# A nanobody interface on a tail fiber protein

A tyrosine on one strand of the target, a tail fiber protein, marks this binding site. It forms a hydrophobic patch with a phenylalanine and the N-terminal methionine, beside loops rich in small residues. Everything said here about structures and binding comes from computational prediction, not measurement.

Target sequence: MASILAPGNTAATSTDVVLAAGETATLGVYSAADGQLAGTMRFLVLMATPGADNVVADLTNHNRAVTVAGPGTFRVKRLASDGTAFGVFSEV

Starting nanobody (VHH): QVQLQESGGGLVQPGGSLRLSCAASGFLSGISAMYWVRQAPEKGLEWVSTIDLNNGATYYKDSVKGRFTVSRDNAKNTLYLQMNSLKPEDAAQYYCATIEFADRRYTRYRGQGTQVTVSS

The predicted pose of the binder on its target:
Amino acid sequence: MASILAPGNTAATSTDVVLAAGETATLGVYSAADGQLAGTMRFLVLMATPGADNVVADLTNHNRAVTVAGPGTFRVKRLASDGTAFGVFSEV
Amino acid sequence: QVQLQESGGGLVQPGGSLRLSCAASGFLSGISAMYWVRQAPEKGLEWVSTIDLNNGATYYKDSVKGRFTVSRDNAKNTLYLQMNSLKPEDAAQYYCATIEFADRRYTRYRGQGTQVTVSS
């Protein structure tokens, strides 16, 4: 388990998670404080495709982690928010 | 495993300045960032700032940006928060915090806190 995006409340994108066929990764949010995601805070799980990144999941208070399966390149985009800072972890 | 001790809080007038310190000790492998968080009596725990220990990047809550500066002593595991232009809304118990990542787990650490009081 490692951090791929440090906690913050500004718009930011994680480092890439590159998966081969048959590999999986769990992507989740974490914070320095015990707290809830603000209602406006959004984390978009993206899968890179030719010419675009495509949203394949959201991370929210109700869905704090998702498992993605390769092959593919995945990244998580945090939208700016006025709430508690959250980062992103990966577990391969 | 990780031990954090905050200091430097006190009473200050609006517009004044304080510098908080956080001494980190124990097993520090697996930490990659340090944080300041705060809690006022009628509010929940609020994130204030982050410093990335690997690349030095800093992040701030919008309401403190330009007034607060987080930094780290290069020779020590000591975190600082320089607070300038303090406002009554900044009064809170301030905590230094970190997260340790290990195989299949992470652990949050937070110190005892230091009180910042802003009064006219």
């Amino acid at each position: 388990m490692a951090s791929i995006l440090a906690p913050g409340n500004t718009a930011a994108t994680s480092t890439d998670v590159v998966l081969a066929a048959g590999e999986t990764a769990t992507l989740g949010v974490y914070s320095a404080a015990d707290g809830q995601l603000a209602g406006t805070m959004r984390f978009l799980v993206l899968m890179a495709t030719p010419g675009a990144d495509n949203v394949v999941a959201d991370l929210t208070n109700h869905n704090r982690a998702v498992t993605v399966a390769g092959p593919g390149t995945f990244r998580v985009k945090r939208l700016a928010s006025d709430g508690t800072a959250f980062g992103v972890f990966s577990e391969v | 495993q990780v031990q954090l001790q905050e200091s430097g809080g006190g009473l200050v007038q609006p517009g004044g300045s304080l510098r908080l310190s956080c001494a980190a000790s124990g097993f520090l492998s697996g930490i990659s960032a340090m944080y300041w968080v705060r809690q006022a009596p009628e509010k929940g725990l609020e994130w204030v700032s982050t410093i990335d220990l690997n690349n030095g990047a800093t992040y701030y809550k919008d309401s403190v940006k330009g007034r607060f500066t987080v930094s780290r002593d290069n020779a020590k595991n000591t975190l600082y928060l320089q607070m300038n232009s303090l406002k009554p809304e900044d009064a809170a118990q301030y905590y230094c915090a970190t997260i340790e990542f290990a195989d299949r787990r992470y652990t949050r650490y937070r110190g005892q806190g230091t009180q910042v009081t802003v009064s006219s």

Numbering is sequential along each chain and follows no antibody scheme. At the start, binder I99, F101 and Y106 in CDR3 gather around that tyrosine, target Y30. Binder Y35 and T50 meet target P7, while framework L45 and W47 cover nearby target loops. Each variant is built on and compared with the template, the best design so far.

## The target's N-terminal edge

L28T+S32P+Y106P leaves predicted binding about the same, and the template stays. In CDR1, position 28 has no lasting target contact with either residue, and P32 rests on target S3, which serine only grazes. In CDR3, P106 keeps target M1 but loses Y30 and F89. A gain and a loss may cancel, though the edits cannot be separated here.

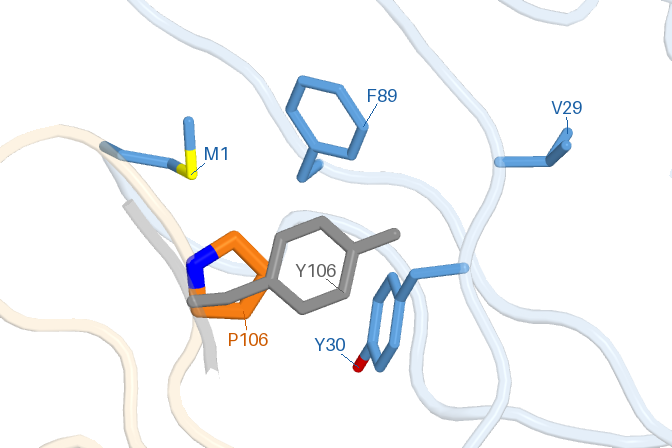
Y106P beside target M1, Y30 and F89, with the old side chain gray, the new one orange and target residues blue. The close-ups each come from a single predicted structure, whose polar contacts are dashed; the text follows the consensus of the predictions, so the two can differ.

S32F outperforms the template in silico and is carried forward. Where serine only brushes target S3, the ring lies against both A2 and S3, and this added cover probably explains the gain. Elsewhere, binder Y35 trades its contact with target P7 for a hydrogen bond to the target A32 backbone, and binder I99 leaves A32.

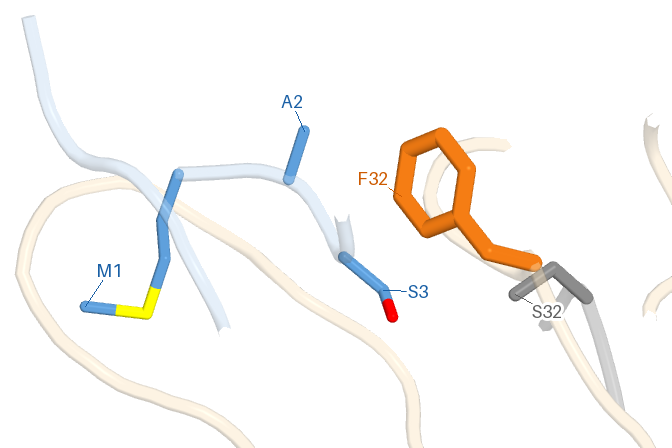
S32F beside target M1, A2 and S3.

With F32Y+D103R+Y106M, predicted binding is stronger, and all three edits enter the template. Binder Y32 still covers target A2 and S3. In CDR3, D103 sits near the like charge of target E91, whereas R103 lightly touches target M1, E91 and V92. The flexible M106 reaches target F89 as well as M1 and Y30.

The backbones of binder Y60 and R104 gain hydrogen bonds to target N9 and E91, respectively. Binder Y35 reverses its earlier trade, and binder R108 loses its salt bridge to target D34. Relief of charge repulsion is a plausible contributor, but no single edit can take the credit.

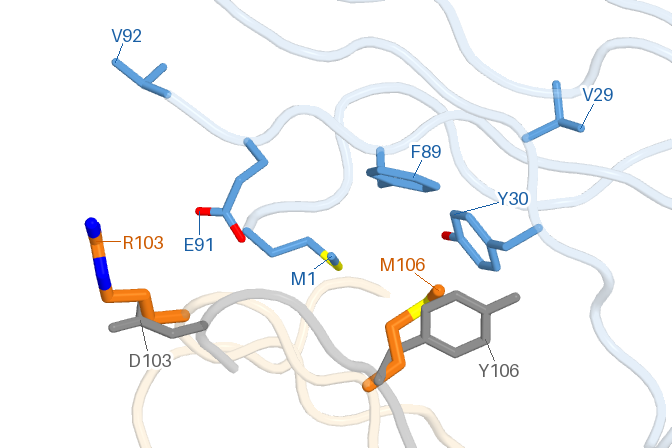
Y106M and D103R beside target M1, Y30, F89 and E91.

## The target's P7 loop and Y30 patch

T50N is computed to be unfavorable and is dropped. At this CDR2 position both residues hydrogen-bond to the backbone of target P7, but only threonine also packs against it, suggesting that its compact, branched shape matters. The hydrogen bonds from binder Y60 and R104 also disappear, while binder I99 regains target A32.

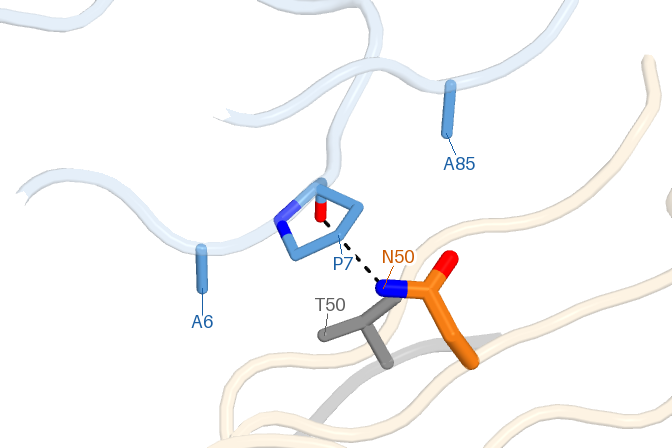
T50N beside target A6, P7 and A85.

F101Y makes predicted binding far weaker, so the template stands. Binder F101 nestles among target M1, A2, S3, Y30 and F89. The variant cannot be placed reliably on the target, so its contacts are unknown. The added hydroxyl may lack room or a polar partner in this largely hydrophobic spot.

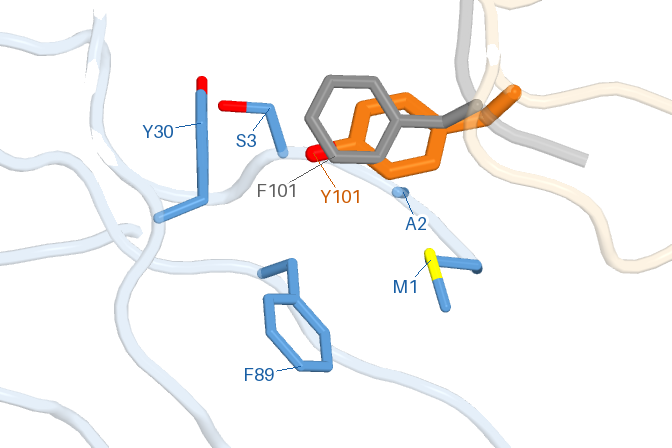
F101Y among target M1, A2, S3, Y30 and F89.

I99M performs on a par with the template in silico and is not kept. Both side chains lean on target Y30, so this CDR3 contact appears to accept more than one hydrophobic shape.

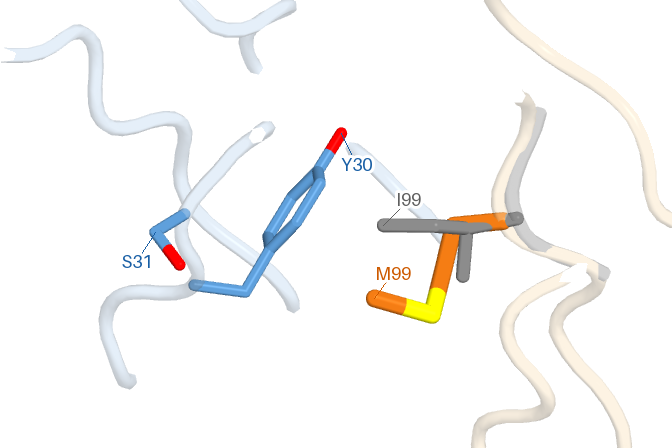
I99M beside target Y30 and S31.

Y35W+T50L+R104Y underperforms in silico and is set aside. In CDR1, W35 keeps target A32 and hydrogen-bonds to its backbone, but loses P7. Binder L50 still touches target P7 but has no hydroxyl to bond with it. Binder Y104 retains the backbone bond to target E91 and adds packing there. The reduced hold on P7 is a possible cause.

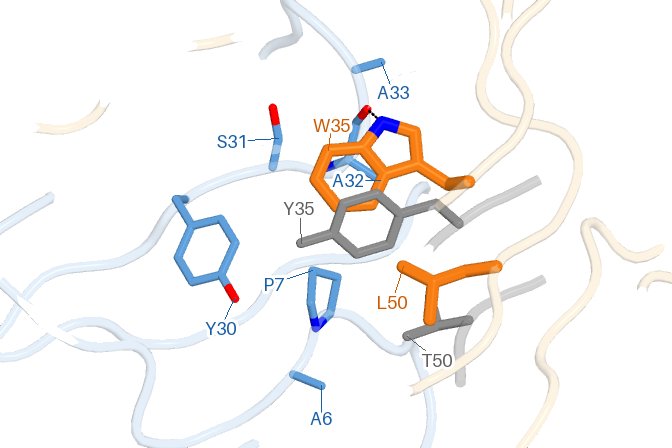
Y35W and T50L beside target A6, P7, Y30 and A32.

Y35W alone is computed to be favorable and joins the template. Tryptophan keeps tyrosine's contacts with target P7 and A32, extends to Y30 and hydrogen-bonds to the A32 backbone. Its larger ring seems to link the loop and the aromatic patch. Binder A33 also meets target A6, while binder M106 leaves target Y30. The preceding variant's loss therefore probably involves T50L, R104Y or both.

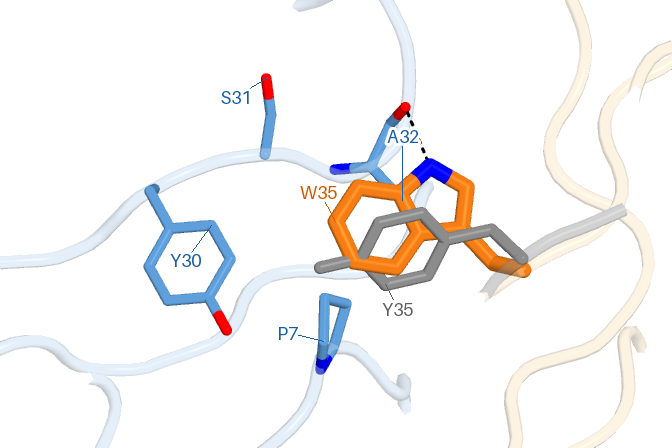
Y35W beside target P7, Y30, S31 and A32.

Predicted binding is weaker with F101I, and phenylalanine stays. Isoleucine holds target M1, A2, S3 and Y30 but falls short of F89. The main-chain hydrogen bond between binder A102 and target M1 also goes, although binder Y59 picks up target A12. Hydrophobicity alone seems insufficient without the ring's reach.

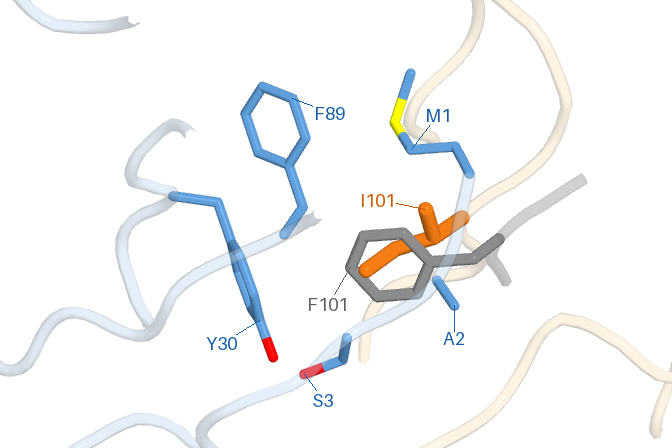
F101I among target M1, A2, S3, Y30 and F89.

## CDR3 beside target E91

R103K is computed to be neutral, and the template keeps arginine. Both residues only skim target M1 and E91. This fits a peripheral position where either positive side chain suits the nearby acid.

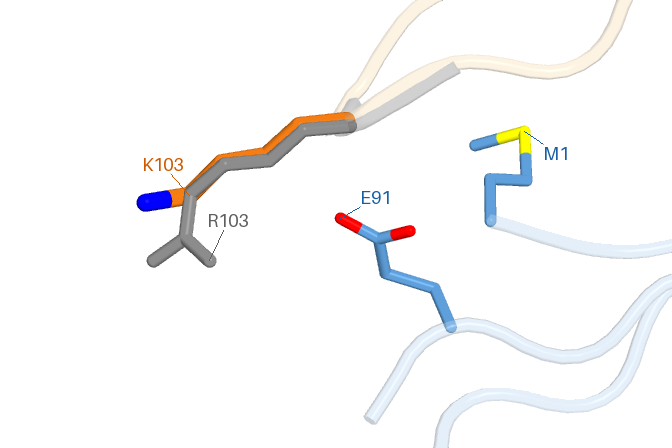
R103K beside target M1 and E91.

R104K brings no clear change in predicted binding and is not adopted. The backbone hydrogen bond to target E91 gives way to glancing contact with target M1 and E91, which suggests that the bond contributes little.

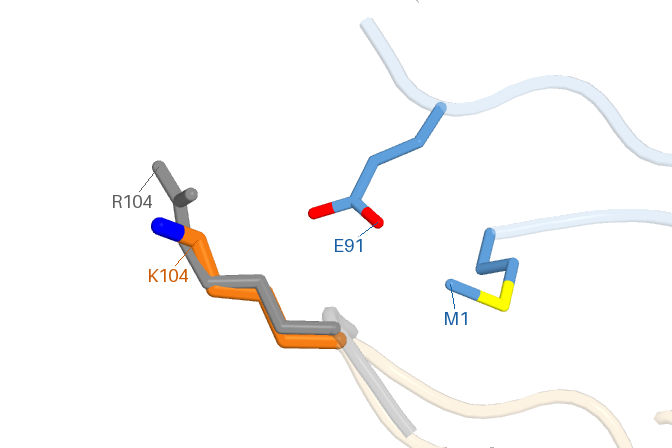
R104K beside target M1 and E91.

## The target's A6–P7 loop and neighboring strands

A33F underperforms by a wide margin in silico and is discarded. Binder A33, in CDR1, touches only target A6, whereas phenylalanine also reaches S3 and P7. However, binder Y32 loses target S3, binder W35 loses its hydrogen bond to target A32, and binder W47 loses its contact with A32. Binder M106 regains target Y30. The bulky ring probably pushes its neighbors out of more useful contacts.

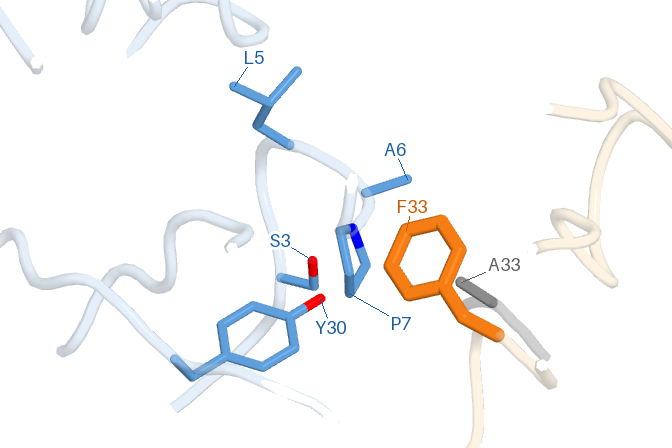
A33F beside target S3, L5, A6 and P7.

T50F+F101E+R104Y is computed to be strongly unfavorable, leaving the template unchanged. No dependable model of the complex emerges. T50F removes the hydroxyl that bonds to target P7, and F101E would put a charge against target Y30 and F89. Either could be costly, but their effects cannot be separated from each other or from R104Y.

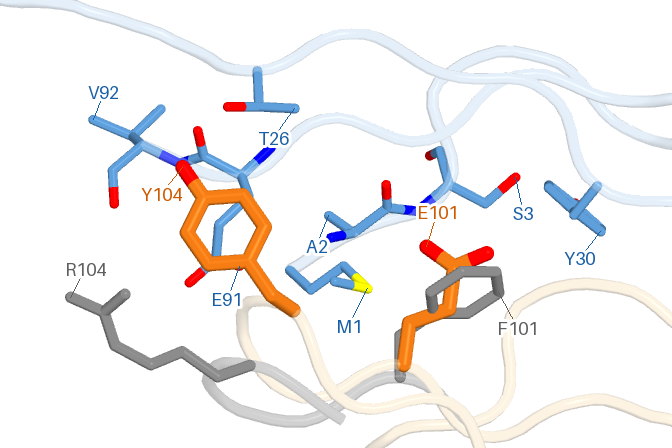
F101E and R104Y laid onto the template's pose, near target M1, Y30 and E91.

With W35P, predicted binding is far weaker, and tryptophan is retained. Proline touches only target A32, giving up P7, Y30 and the hydrogen bond. Binder A33 loses target A6 and binder A102 loses its bond to target M1, though binder M106 returns to Y30. The missing ring is a likely cause, and proline may also distort the binder's backbone.

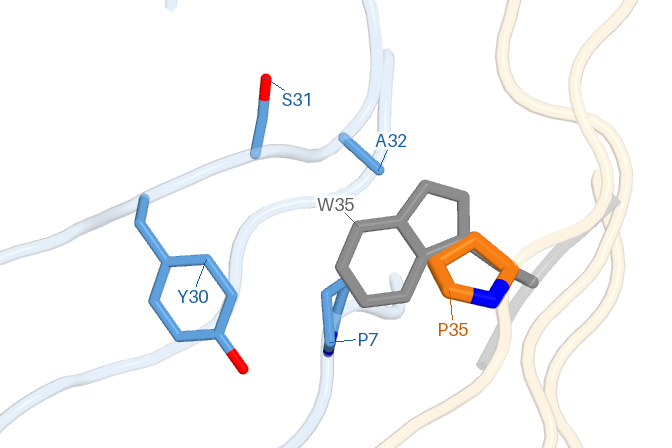
W35P beside target P7, Y30 and A32.

R104A roughly matches the template in silico and is not carried forward. Alanine makes the same backbone hydrogen bond to target E91, so arginine's length and charge appear dispensable here.

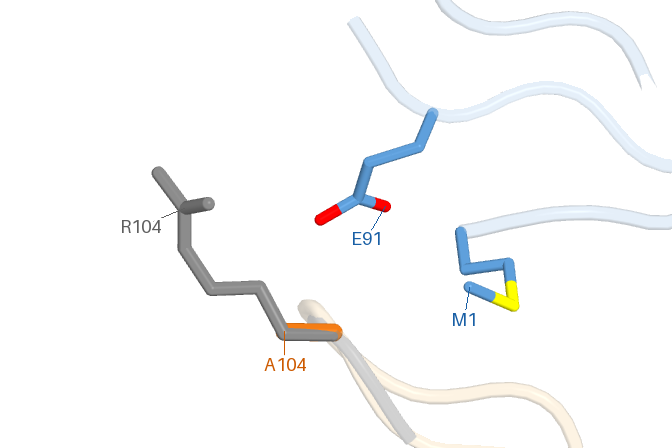
R104A beside target M1 and E91.

A33P weakens predicted binding, so alanine remains. Proline adds target S3 and P7 to the A6 contact, and binder T50 and Y59 gain target A6 and A12, respectively. Yet binder Y32 comes off target A2 and S3, and binder A102 loses its bond to target M1. As with phenylalanine, extra contact at position 33 seems to come at the neighbors' expense.

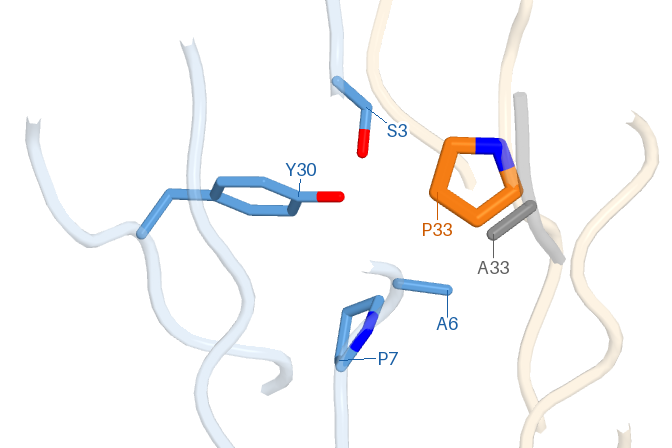
A33P beside target S3, A6 and P7.

D52F heavily underperforms the template in silico and is not kept. Binder D52, in CDR2, sits against target A6, while the variant yields no trustworthy binding geometry. Crowding of the loop is plausible, but there are no new contacts to confirm it.

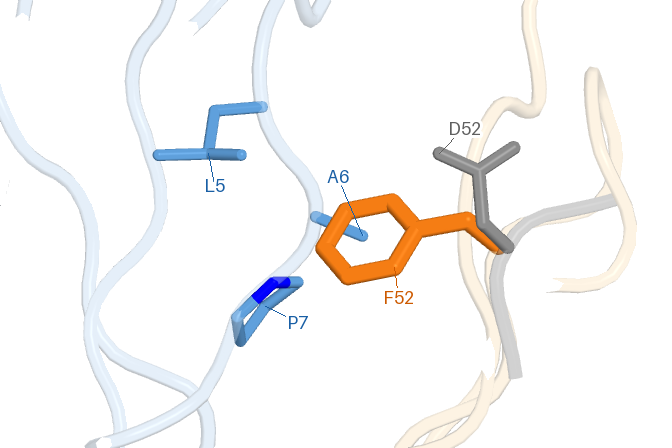
D52F laid onto the template's pose, near target L5, A6 and P7.

## The whole interface

The best design overall is the Y35W variant, which carries S32Y+Y35W+D103R+Y106M relative to the start. Its predicted binding is far stronger than the starting nanobody's, and its interface is modelled with confidence.

Final sequence: QVQLQESGGGLVQPGGSLRLSCAASGFLSGIYAMWWVRQAPEKGLEWVSTIDLNNGATYYKDSVKGRFTVSRDNAKNTLYLQMNSLKPEDAAQYYCATIEFARRRMTRYRGQGTQVTVSS

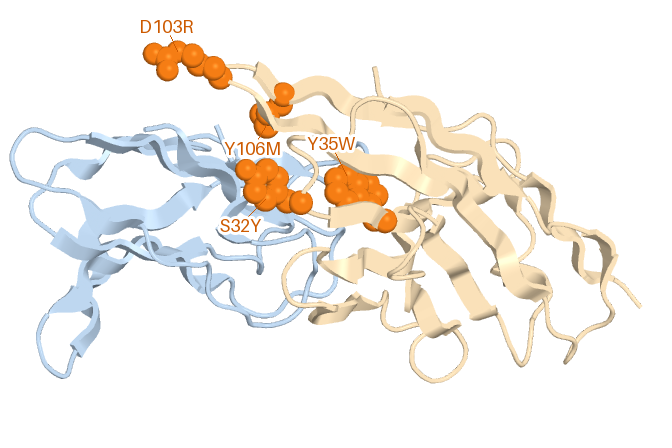
The final complex, with the target pale blue, the binder pale orange and side chains that differ from the start as orange spheres.

The predictions favor an interface carried by aromatic binder residues: phenylalanine at 101 against target M1, Y30 and F89, tryptophan at 35 spanning target P7, Y30 and A32, and phenylalanine or tyrosine at 32 over target A2 and S3. Along the target's A6–P7 loop they favor compact binder residues, namely A33, D52 and T50, whose side chain both packs and hydrogen-bonds. Binder L45, W47, Y59 and R108 also touch the target but are untested.

There is more freedom elsewhere in CDR3. Position 99 accepts isoleucine or methionine, and 104 accepts arginine, lysine or alanine. Arginine or lysine suits 103 and methionine suits 106, although neither position's benefit is isolated.

The predictions argue against a hydroxyl, a shorter side chain or probably a charge at binder position 101, against bulky rings at 33 and 52, and against proline at 33 or 35. They also disfavor edits that add local contacts while displacing the aromatic residues next door.